# Fitting a nanobody to the strands and loops of a BolA protein

The site on this bacterial BolA family transcriptional regulator posed a problem of mixed chemistry. Its strands interspersed hydrophobic and charged side chains, flanked by loops and a helix bearing aromatic rings. A binder had to cover the greasy parts without burying polar groups that lacked partners.

Target sequence: MTFGEIRERIERELGEGTKAHIEGMPGVTADHVQGLIVSPQFEGKTMIACHRMVMQLFNTEIASNELHAFTFKTFTPEQYEQQFQQISVPGKG

Starting nanobody (VHH): QVQLQESGGGLVQSGGSLRLSCAASRNDFSIGAAGWYRQAPGNQRELVASIGLVGRADYVDSVKGRFTISRDIAENTVYLQMNSLNPEDTAVYYCKGHLFTFSDSAAYWGKGTQVTVSS

The two are predicted to dock like this:
């Protein structure tokens, strides 16, 4: 699977407000995939439950070993904002 | 326009240490997966160390145990701690990293920082 295909499936299947960043690791083969996934669907869920929600989208590819090295972190939108603070505030440098 | 900027290079004696930094030029971009590369005169640029989006680090054999890559999300900076330097480590060191916002991501190179290790 391409990184774009992985991203698109996650964003489609986890629903509105979901955003995924899917990247490779420099110097490692393209089948070593890492993700940062933000979704309102993670609200109120354990880390293990969130992980399963994502992994189940790829059961076929995991079974066929098309996707065998996929590591990711899950965030609610609130957790993402607290961790990364991505929006610039007018009037601050 | 967002860019990556390296710092911390310089001249150091064999056995010495340096810490390189690689920072995004804008605070609305975060550094994800990144790598340090080096290029000695007459050679191709080669990967030295890498760190993944979720923090896993990897190293080429020639630097294992001597170099440490890390990322500080709060400082939005990737570091390369270089210990036990020898003259063969002399090169221009480049940072390459993915910079992302909530909605966007692309890869960028820094402009490089010179590391020179004397006798």
């Amino acid at each position: 699977m391409t990184f774009g295909e992985i991203r698109e499936r996650i964003e489609r299947e986890l629903g509105e407000g979901t955003k995924a960043h899917i990247e490779g690791m420099p110097g490692v083969t393209a089948d070593h995939v890492q993700g940062l996934i933000v979704s309102p669907q993670f609200e109120g869920k354990t880390m293990i439950a969130c992980h399963r929600m994502v992994m189940q989208l790829f059961n076929t590819e995991i079974a066929s070993n098309e996707l065998h090295a996929f590591t990711f972190k899950t965030f609610t939108p609130e957790q993402y904002e607290q961790q990364f603070q991505q929006i610039s505030v007018p009037g601050k440098g | 326009q967002v860019q990556l900027q390296e710092s911390g290079g310089g001249l150091v004696q064999s056995g010495g240490s340096l810490r390189l930094s690689c920072a995004a030029s804008r605070n609305d971009f975060s550094i994800g997966a990144a790598g340090w590369y080096r290029q000695a005169p007459g050679n191709q640029r080669e990967l030295v160390a890498s760190i993944g989006l979720v923090g896993r680090a990897d190293y080429v054999d020639s630097v294992k145990g001597r170099f440490t890559i890390s990322r500080d999300i709060a400082e939005n900076t990737v570091y390369l701690q270089m210990n036990s330097l020898n003259p063969e480590d002399t090169a221009v060191y480049y940072c390459k990293g993915h910079l992302f916002t909530f909605s966007d991501s692309a890869a960028y190179w820094g402009k490089g920082t010179q590391v020179t290790v004397s006798s």

All structures and outcomes here were predicted by computer, and none came from an experiment. Residues were numbered sequentially along each chain, without an antibody numbering scheme. Each variant was built on the running best and compared with it.

## CDR2 and its neighbours over the strands

The first variant combined G32Y in CDR1 with R56N in CDR2. The glycine had grazed target E23, and the arginine target M25 and Q34. Predicted affinity fell. The complex could not be modelled with confidence, so the contacts offered no explanation, and neither mutation could be singled out.

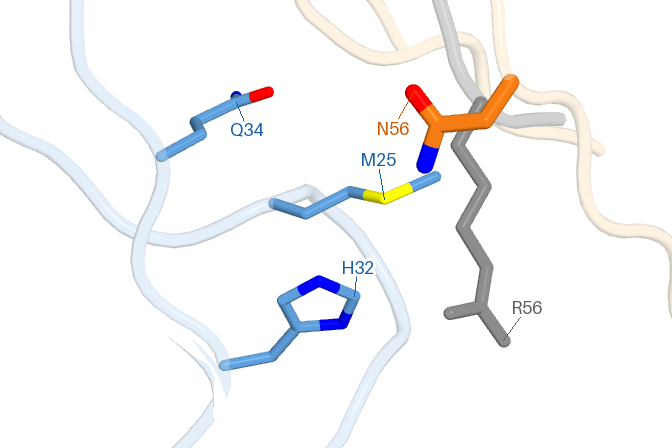
R56N beside target M25, H32 and Q34, with the old side chain gray, the new one orange and target residues blue. Throughout, dashed lines are the polar contacts of just the one model drawn; only those that persist from model to model count as bonds in the text.

D58N removed the charge from a CDR2 aspartate that lightly brushed target M25 and V28. The mutation was predicted to be deleterious, and no reliable pose emerged. Because asparagine has nearly the same shape as aspartate, the charge may have mattered.

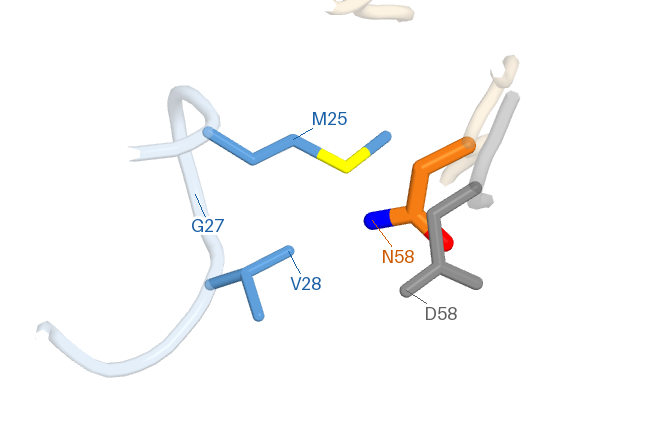
D58N near target M25, G27 and V28.

L53F enlarged a CDR2 leucine that lay against target H21, E23, Q34, G35 and L36 and hydrogen-bonded to Q34 through its backbone. Predicted binding was reduced. The nanobody's placement became uncertain, perhaps because a rigid ring did not fit the space leucine had filled.

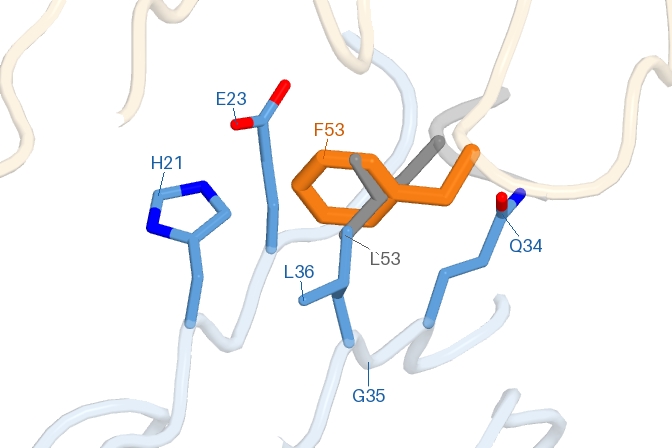
L53F among target H21, E23, Q34, G35 and L36.

L53G removed that same side chain, while F102P replaced a CDR3 residue that rested on target K19, V38 and Y80 and made a backbone hydrogen bond to H21. Predicted affinity dropped, with no dependable pose. Lost hydrophobic surface was a plausible cause, as was altered backbone flexibility.

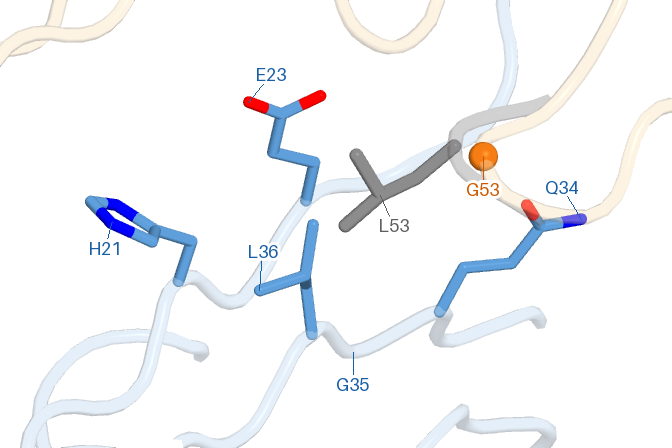
L53G laid onto the earlier pose, with target H21, E23, Q34, G35 and L36.

A33N and T101P changed residues whose backbones hydrogen-bonded to target E23 and H21, respectively. The pair was predicted to be deleterious, and its binding geometry was unresolved. Proline restricts the backbone and lacks an amide hydrogen, so it may have disturbed CDR3, although the larger asparagine could also have interfered.

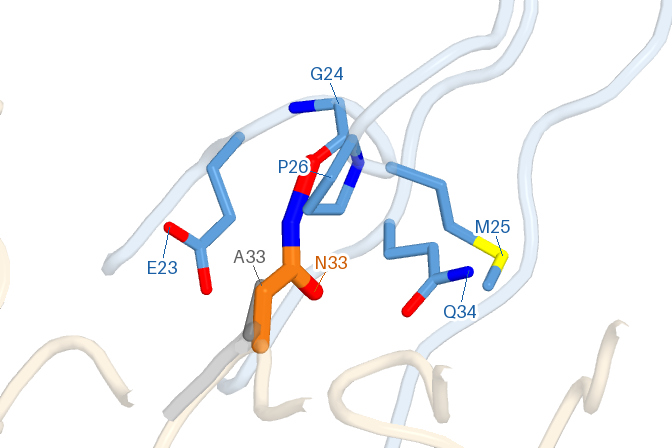
A33N near target E23, M25, P26 and Q34.

S50M replaced a serine that touched target P26 and hydrogen-bonded to its backbone, and L53T shortened the leucine lying across the strands. Predicted binding weakened, leaving the starting design as the running best. No trustworthy pose was available, but losing either the serine hydroxyl or the leucine's bulk could have been costly.

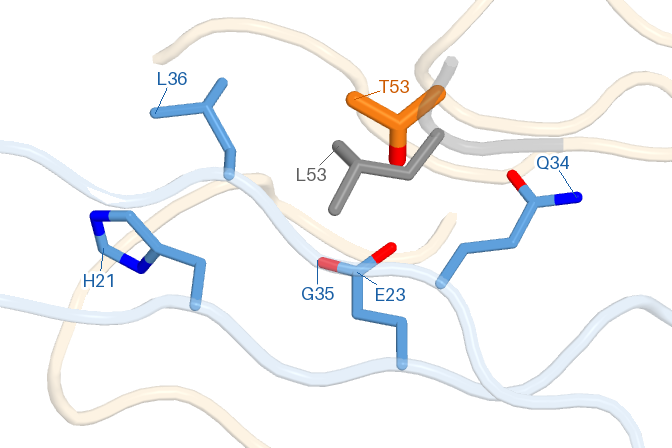
L53T laid onto the earlier pose, with target H21, E23, Q34, G35 and L36.

## CDR3 and CDR1, from the strands to the target's tail

H98N, T101N and S103Y came together in CDR3. The histidine had leaned on target E23, while the threonine and serine had made backbone hydrogen bonds to target H21 and K19, respectively. Predicted affinity rose, and all three were carried forward. Binder N98 hydrogen-bonded to target E23, binder Y103 reached target P90, and binder N101 had no stable partner. Binder F102 traded its backbone bond to target H21 for packing against A20 and H21. An amide suited to the carboxylate and added aromatic surface may both have helped.

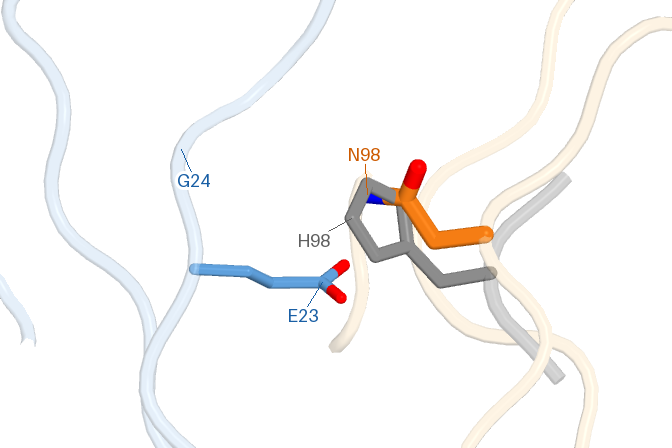
H98N beside target E23 and G24.

In CDR1, D28I replaced an aspartate with no lasting contact, and S30N a serine that by then only skimmed target Y80 and F84. Predicted binding improved, and this became the running best. The pose shifted, with binder N30 hydrogen-bonding to target K73 and Q83, and binder I31 settling onto target L36, F75 and Q83. Binder A33 let go of target E23 and P26, and the new isoleucine found no steady partner. Asparagine's longer reach may have anchored the loop, though its effect was not isolated.

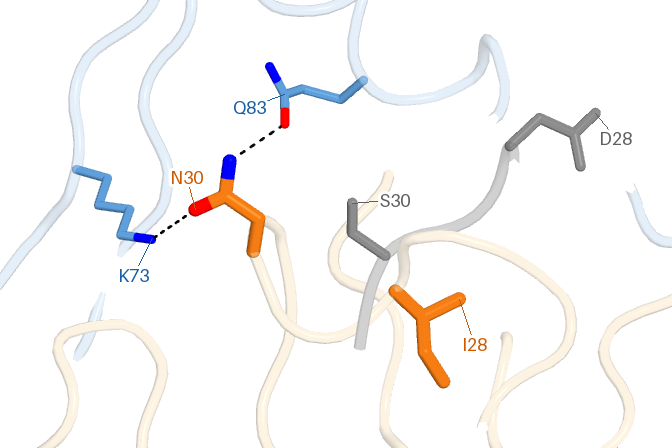
S30N and D28I with target K73 and Q83, the old binder laid onto the new pose.

G52N altered a glycine in glancing contact with target M25 and Q34, and N101Y an asparagine whose backbone now bonded to target H21. Together they were predicted to be deleterious. The new asparagine met target M25, and the tyrosine kept the backbone bond while adding target F84. However, binder L47 lost target P26, and binder D58 lost its hydrogen bond to target V28. The additions apparently did not repay the disruption elsewhere.

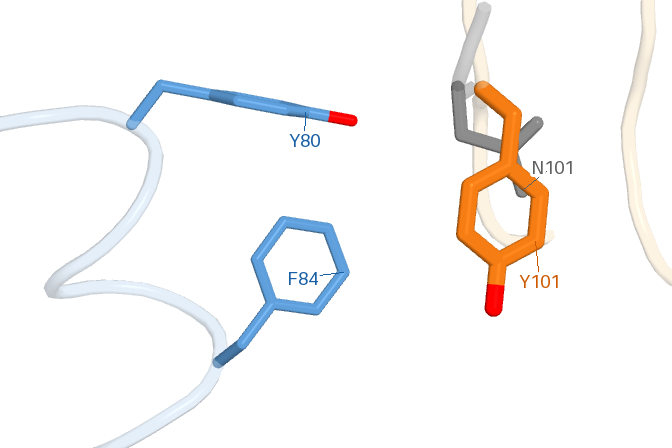
N101Y beside target Y80 and F84.

R26E reversed the charge of a CDR1 residue that scarcely reached target Q86. This mutation was predicted to be beneficial and was kept. The glutamate lay against target I87 and S88 in the C-terminal tail, hydrogen-bonding to both the side chain and backbone of S88. Binder F100 also gained target G35, while binder D58 lost bonds to the backbone of target V28 and T29. A carboxylate accepts hydrogen bonds, which probably suited the tail's donors better than arginine did.

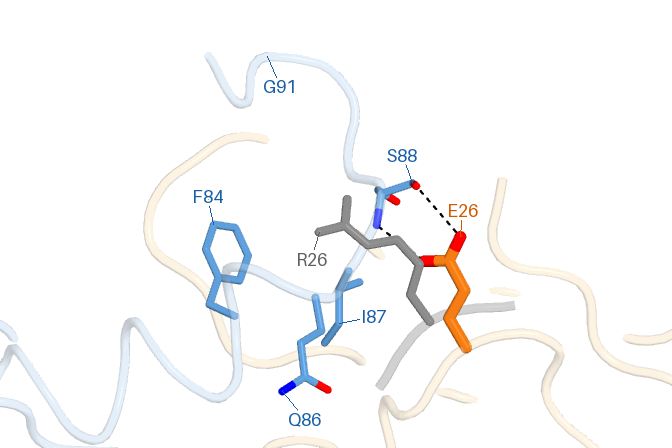
R26E near target Q86, I87 and S88.

Y103L exchanged a CDR3 tyrosine, by now resting on target F84 and K92, for a smaller aliphatic residue. Predicted affinity fell. The leucine held no steady contact, and CDR1 loosened too, losing contacts with target Y80, I87 and the S88 backbone. Hydrophobicity alone seemed insufficient here without tyrosine's reach or flat ring.

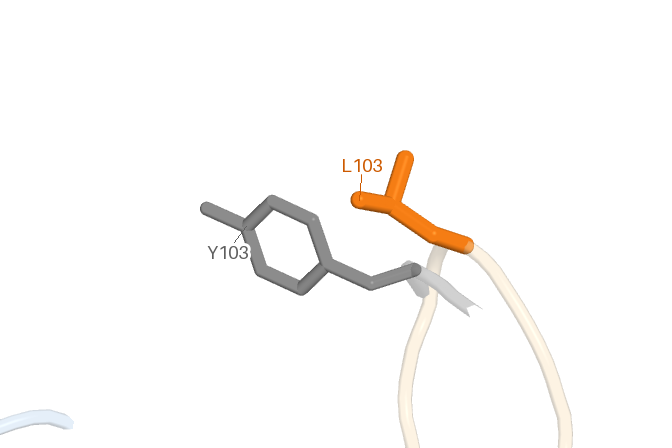
Y103L with the old binder laid onto the new pose and no target residue close enough to draw.

S105R and A107D placed opposite charges at CDR3 positions that had no persistent contact with the target. Predicted binding was improved, and both joined the running best. Binder R105 formed a salt bridge with target E23, whereas binder D107 remained unengaged. The charge pairing was the likelier explanation, but an indirect contribution from the aspartate could not be excluded.

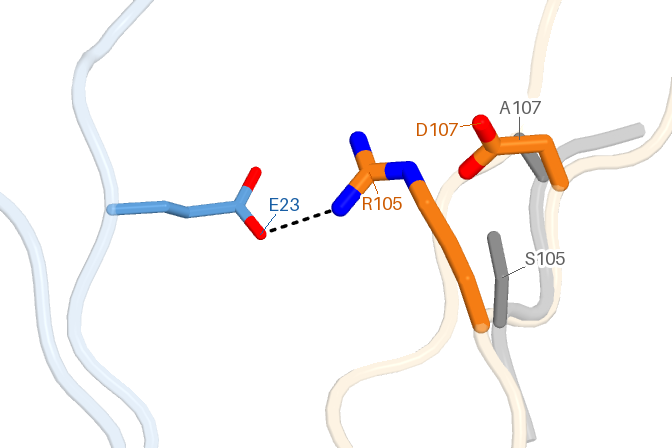
S105R and A107D with target E23.

## The CDR2 flank and the aromatic residues of CDR3

Another variant carried S50H, R56K and L99I. The serine had hydrogen-bonded to the backbone of target P26, the arginine had lain along target M25 and H32 and bonded to the latter, and the leucine had covered target F84 and I87. Predicted affinity fell sharply. Histidine touched target M25 and P26, and lysine target H32, but neither kept its predecessor's hydrogen bond. Isoleucine retained only target F84. Even the conservative replacements may have lacked the geometry these contacts required.

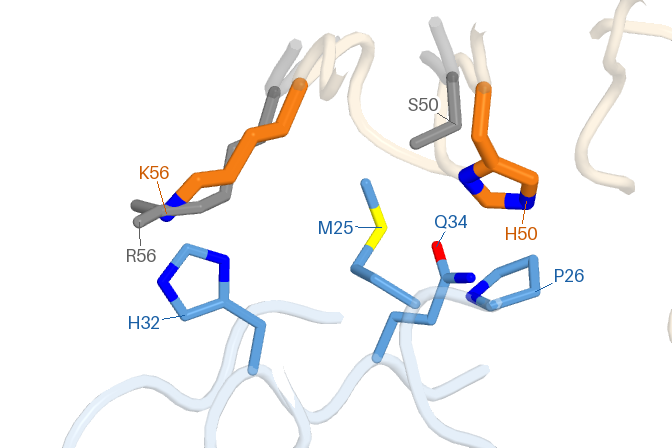
S50H and R56K near target M25, P26, H32 and Q34.

F102V and Y103H shrank adjacent aromatic residues. The phenylalanine had spanned target K19, A20, H21, L36, V38 and Y80, and the tyrosine had met target F84 and K92. The combination was predicted to be strongly deleterious. Valine gained a backbone hydrogen bond to target Y80 but no longer reached H21, L36 or V38, and histidine found no stable partner. Reduced coverage of the strands and helix probably explained the loss.

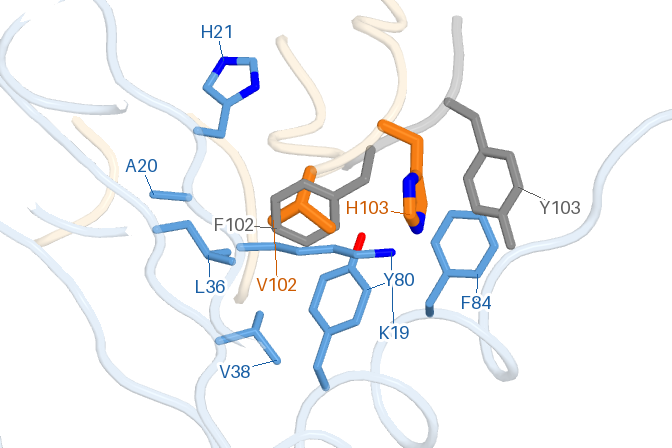
F102V and Y103H with target K19, H21, L36, V38, Y80 and F84.

S50N, F102M and R105M changed the serine bonded to target P26, the phenylalanine between strands and helix, and the arginine paired with target E23. Predicted binding was greatly reduced. Binder M102 kept all of phenylalanine's partners and added a backbone bond to target Y80. Binder N50 still touched target P26, and binder M105 lay against target H21 and E23, but the serine's hydrogen bond and the salt bridge were gone. Simple contact seemed a poor substitute for matched polar groups.

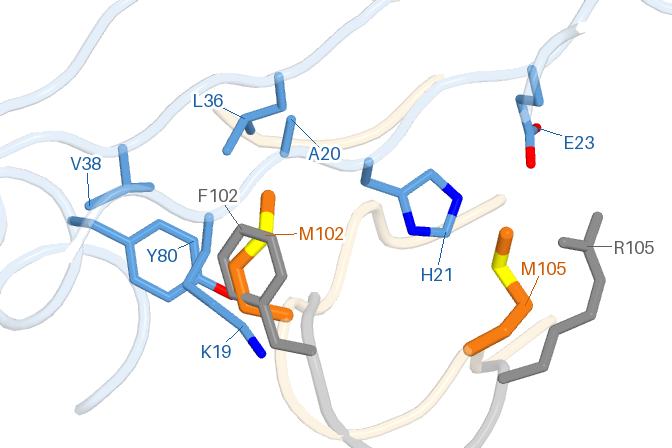
F102M and R105M with target K19, H21, E23, L36, V38 and Y80.

L53Y replaced the leucine, now against target L36 and K73 with its backbone still bonded to Q34, while Y103M replaced the ring on target F84 and K92. A large fall in predicted affinity followed. No credible pose showed why, although the result echoed the separate losses with L53F and Y103L.

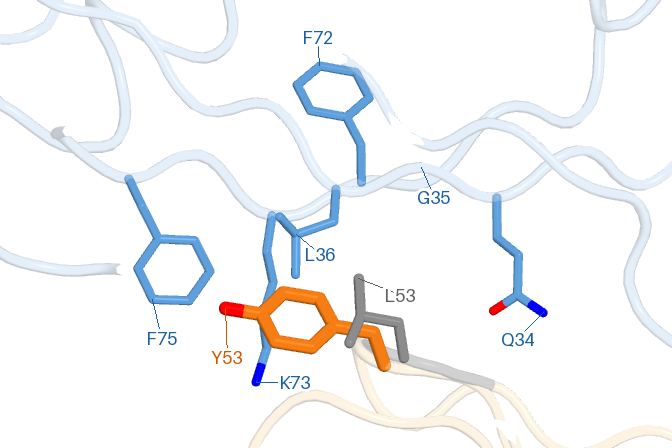
L53Y laid onto the earlier pose, with target Q34, L36, K73 and F75.

I28D and Y103D put carboxylates in place of the isoleucine, which had come to rest on target I87, and the tyrosine beside target F84 and K92. They were predicted to be highly deleterious. Neither aspartate engaged the target steadily, and the pose shifted. Some early contacts returned, but binder E26 lost its bonds to target S88, and binder N30 its backbone bond to target K73. Charged groups are costly to strip of water and probably suited these largely nonpolar contacts poorly.

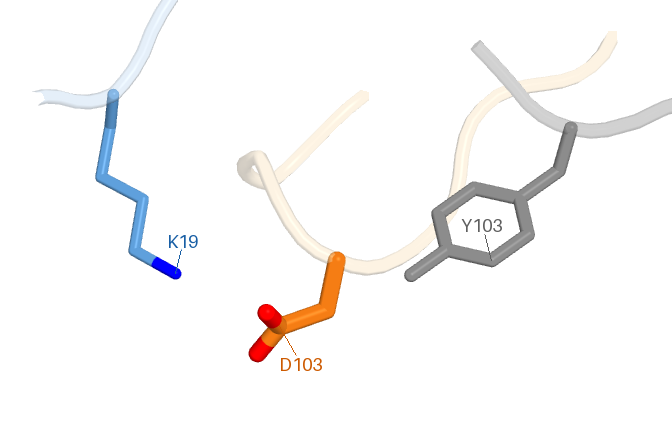
Y103D with target K19, the old binder laid onto the new pose.

D58P, F102I and R105G altered an aspartate then hydrogen-bonded to target T29, the phenylalanine spanning strands and helix, and the arginine at target E23. Predicted binding declined steeply. Proline touched target M25 instead, and glycine made no lasting contact. Isoleucine kept target K19, V38 and Y80, with a backbone bond to Y80, but lost A20, H21 and L36. Polar and hydrophobic losses likely compounded each other.

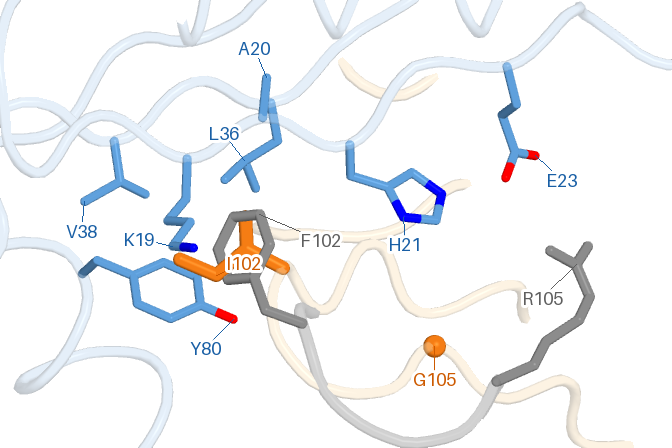
F102I and R105G with target K19, H21, E23, L36, V38 and Y80.

## The interface as a whole

The best design overall was the variant that added S105R and A107D to R26E, D28I, S30N, H98N, T101N and S103Y. Its predicted binding was far better than that of the start, and its interface was modelled with confidence.

Final sequence: QVQLQESGGGLVQSGGSLRLSCAASENIFNIGAAGWYRQAPGNQRELVASIGLVGRADYVDSVKGRFTISRDIAENTVYLQMNSLNPEDTAVYYCKGNLFNFYDRADYWGKGTQVTVSS

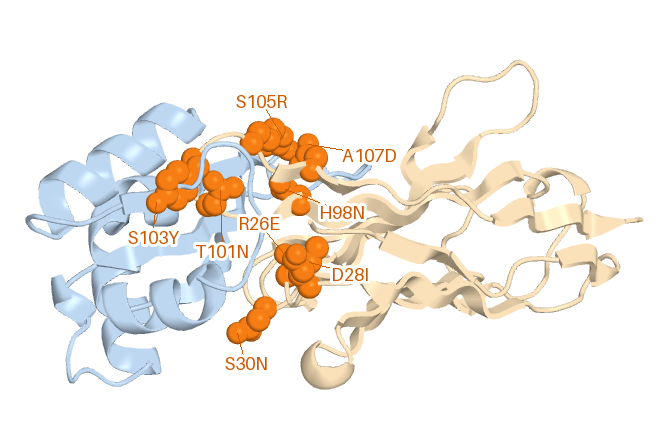
The whole final complex, with the target pale blue, the binder pale orange and side chains that differ from the start as orange spheres.

The predictions favored a hydrophobic centre, with binder I31, L99, F100 and F102 covering the target's strands and helix around L36, Y80 and F84. They preferred leucine at binder position 53 and tyrosine at 103, each supported by a single mutation. Phenylalanine also appeared best at 102, though it was only ever changed alongside other residues.

Around that centre, they favored matched polar partners: binder E26 for target S88, binder N30 for target K73 and Q83, and binder R105 for target E23. In CDR2, binder S50, R56 and D58 supplied hydrogen bonds to target P26, H32 and T29, respectively. The changes to avoid, on these predictions, were rings or smaller residues at binder position 53, smaller or nonaromatic side chains at 102 and 103, aspartates at 28 and 103, prolines in the contacting loops, and replacements that preserved contact while giving up a hydrogen bond or salt bridge.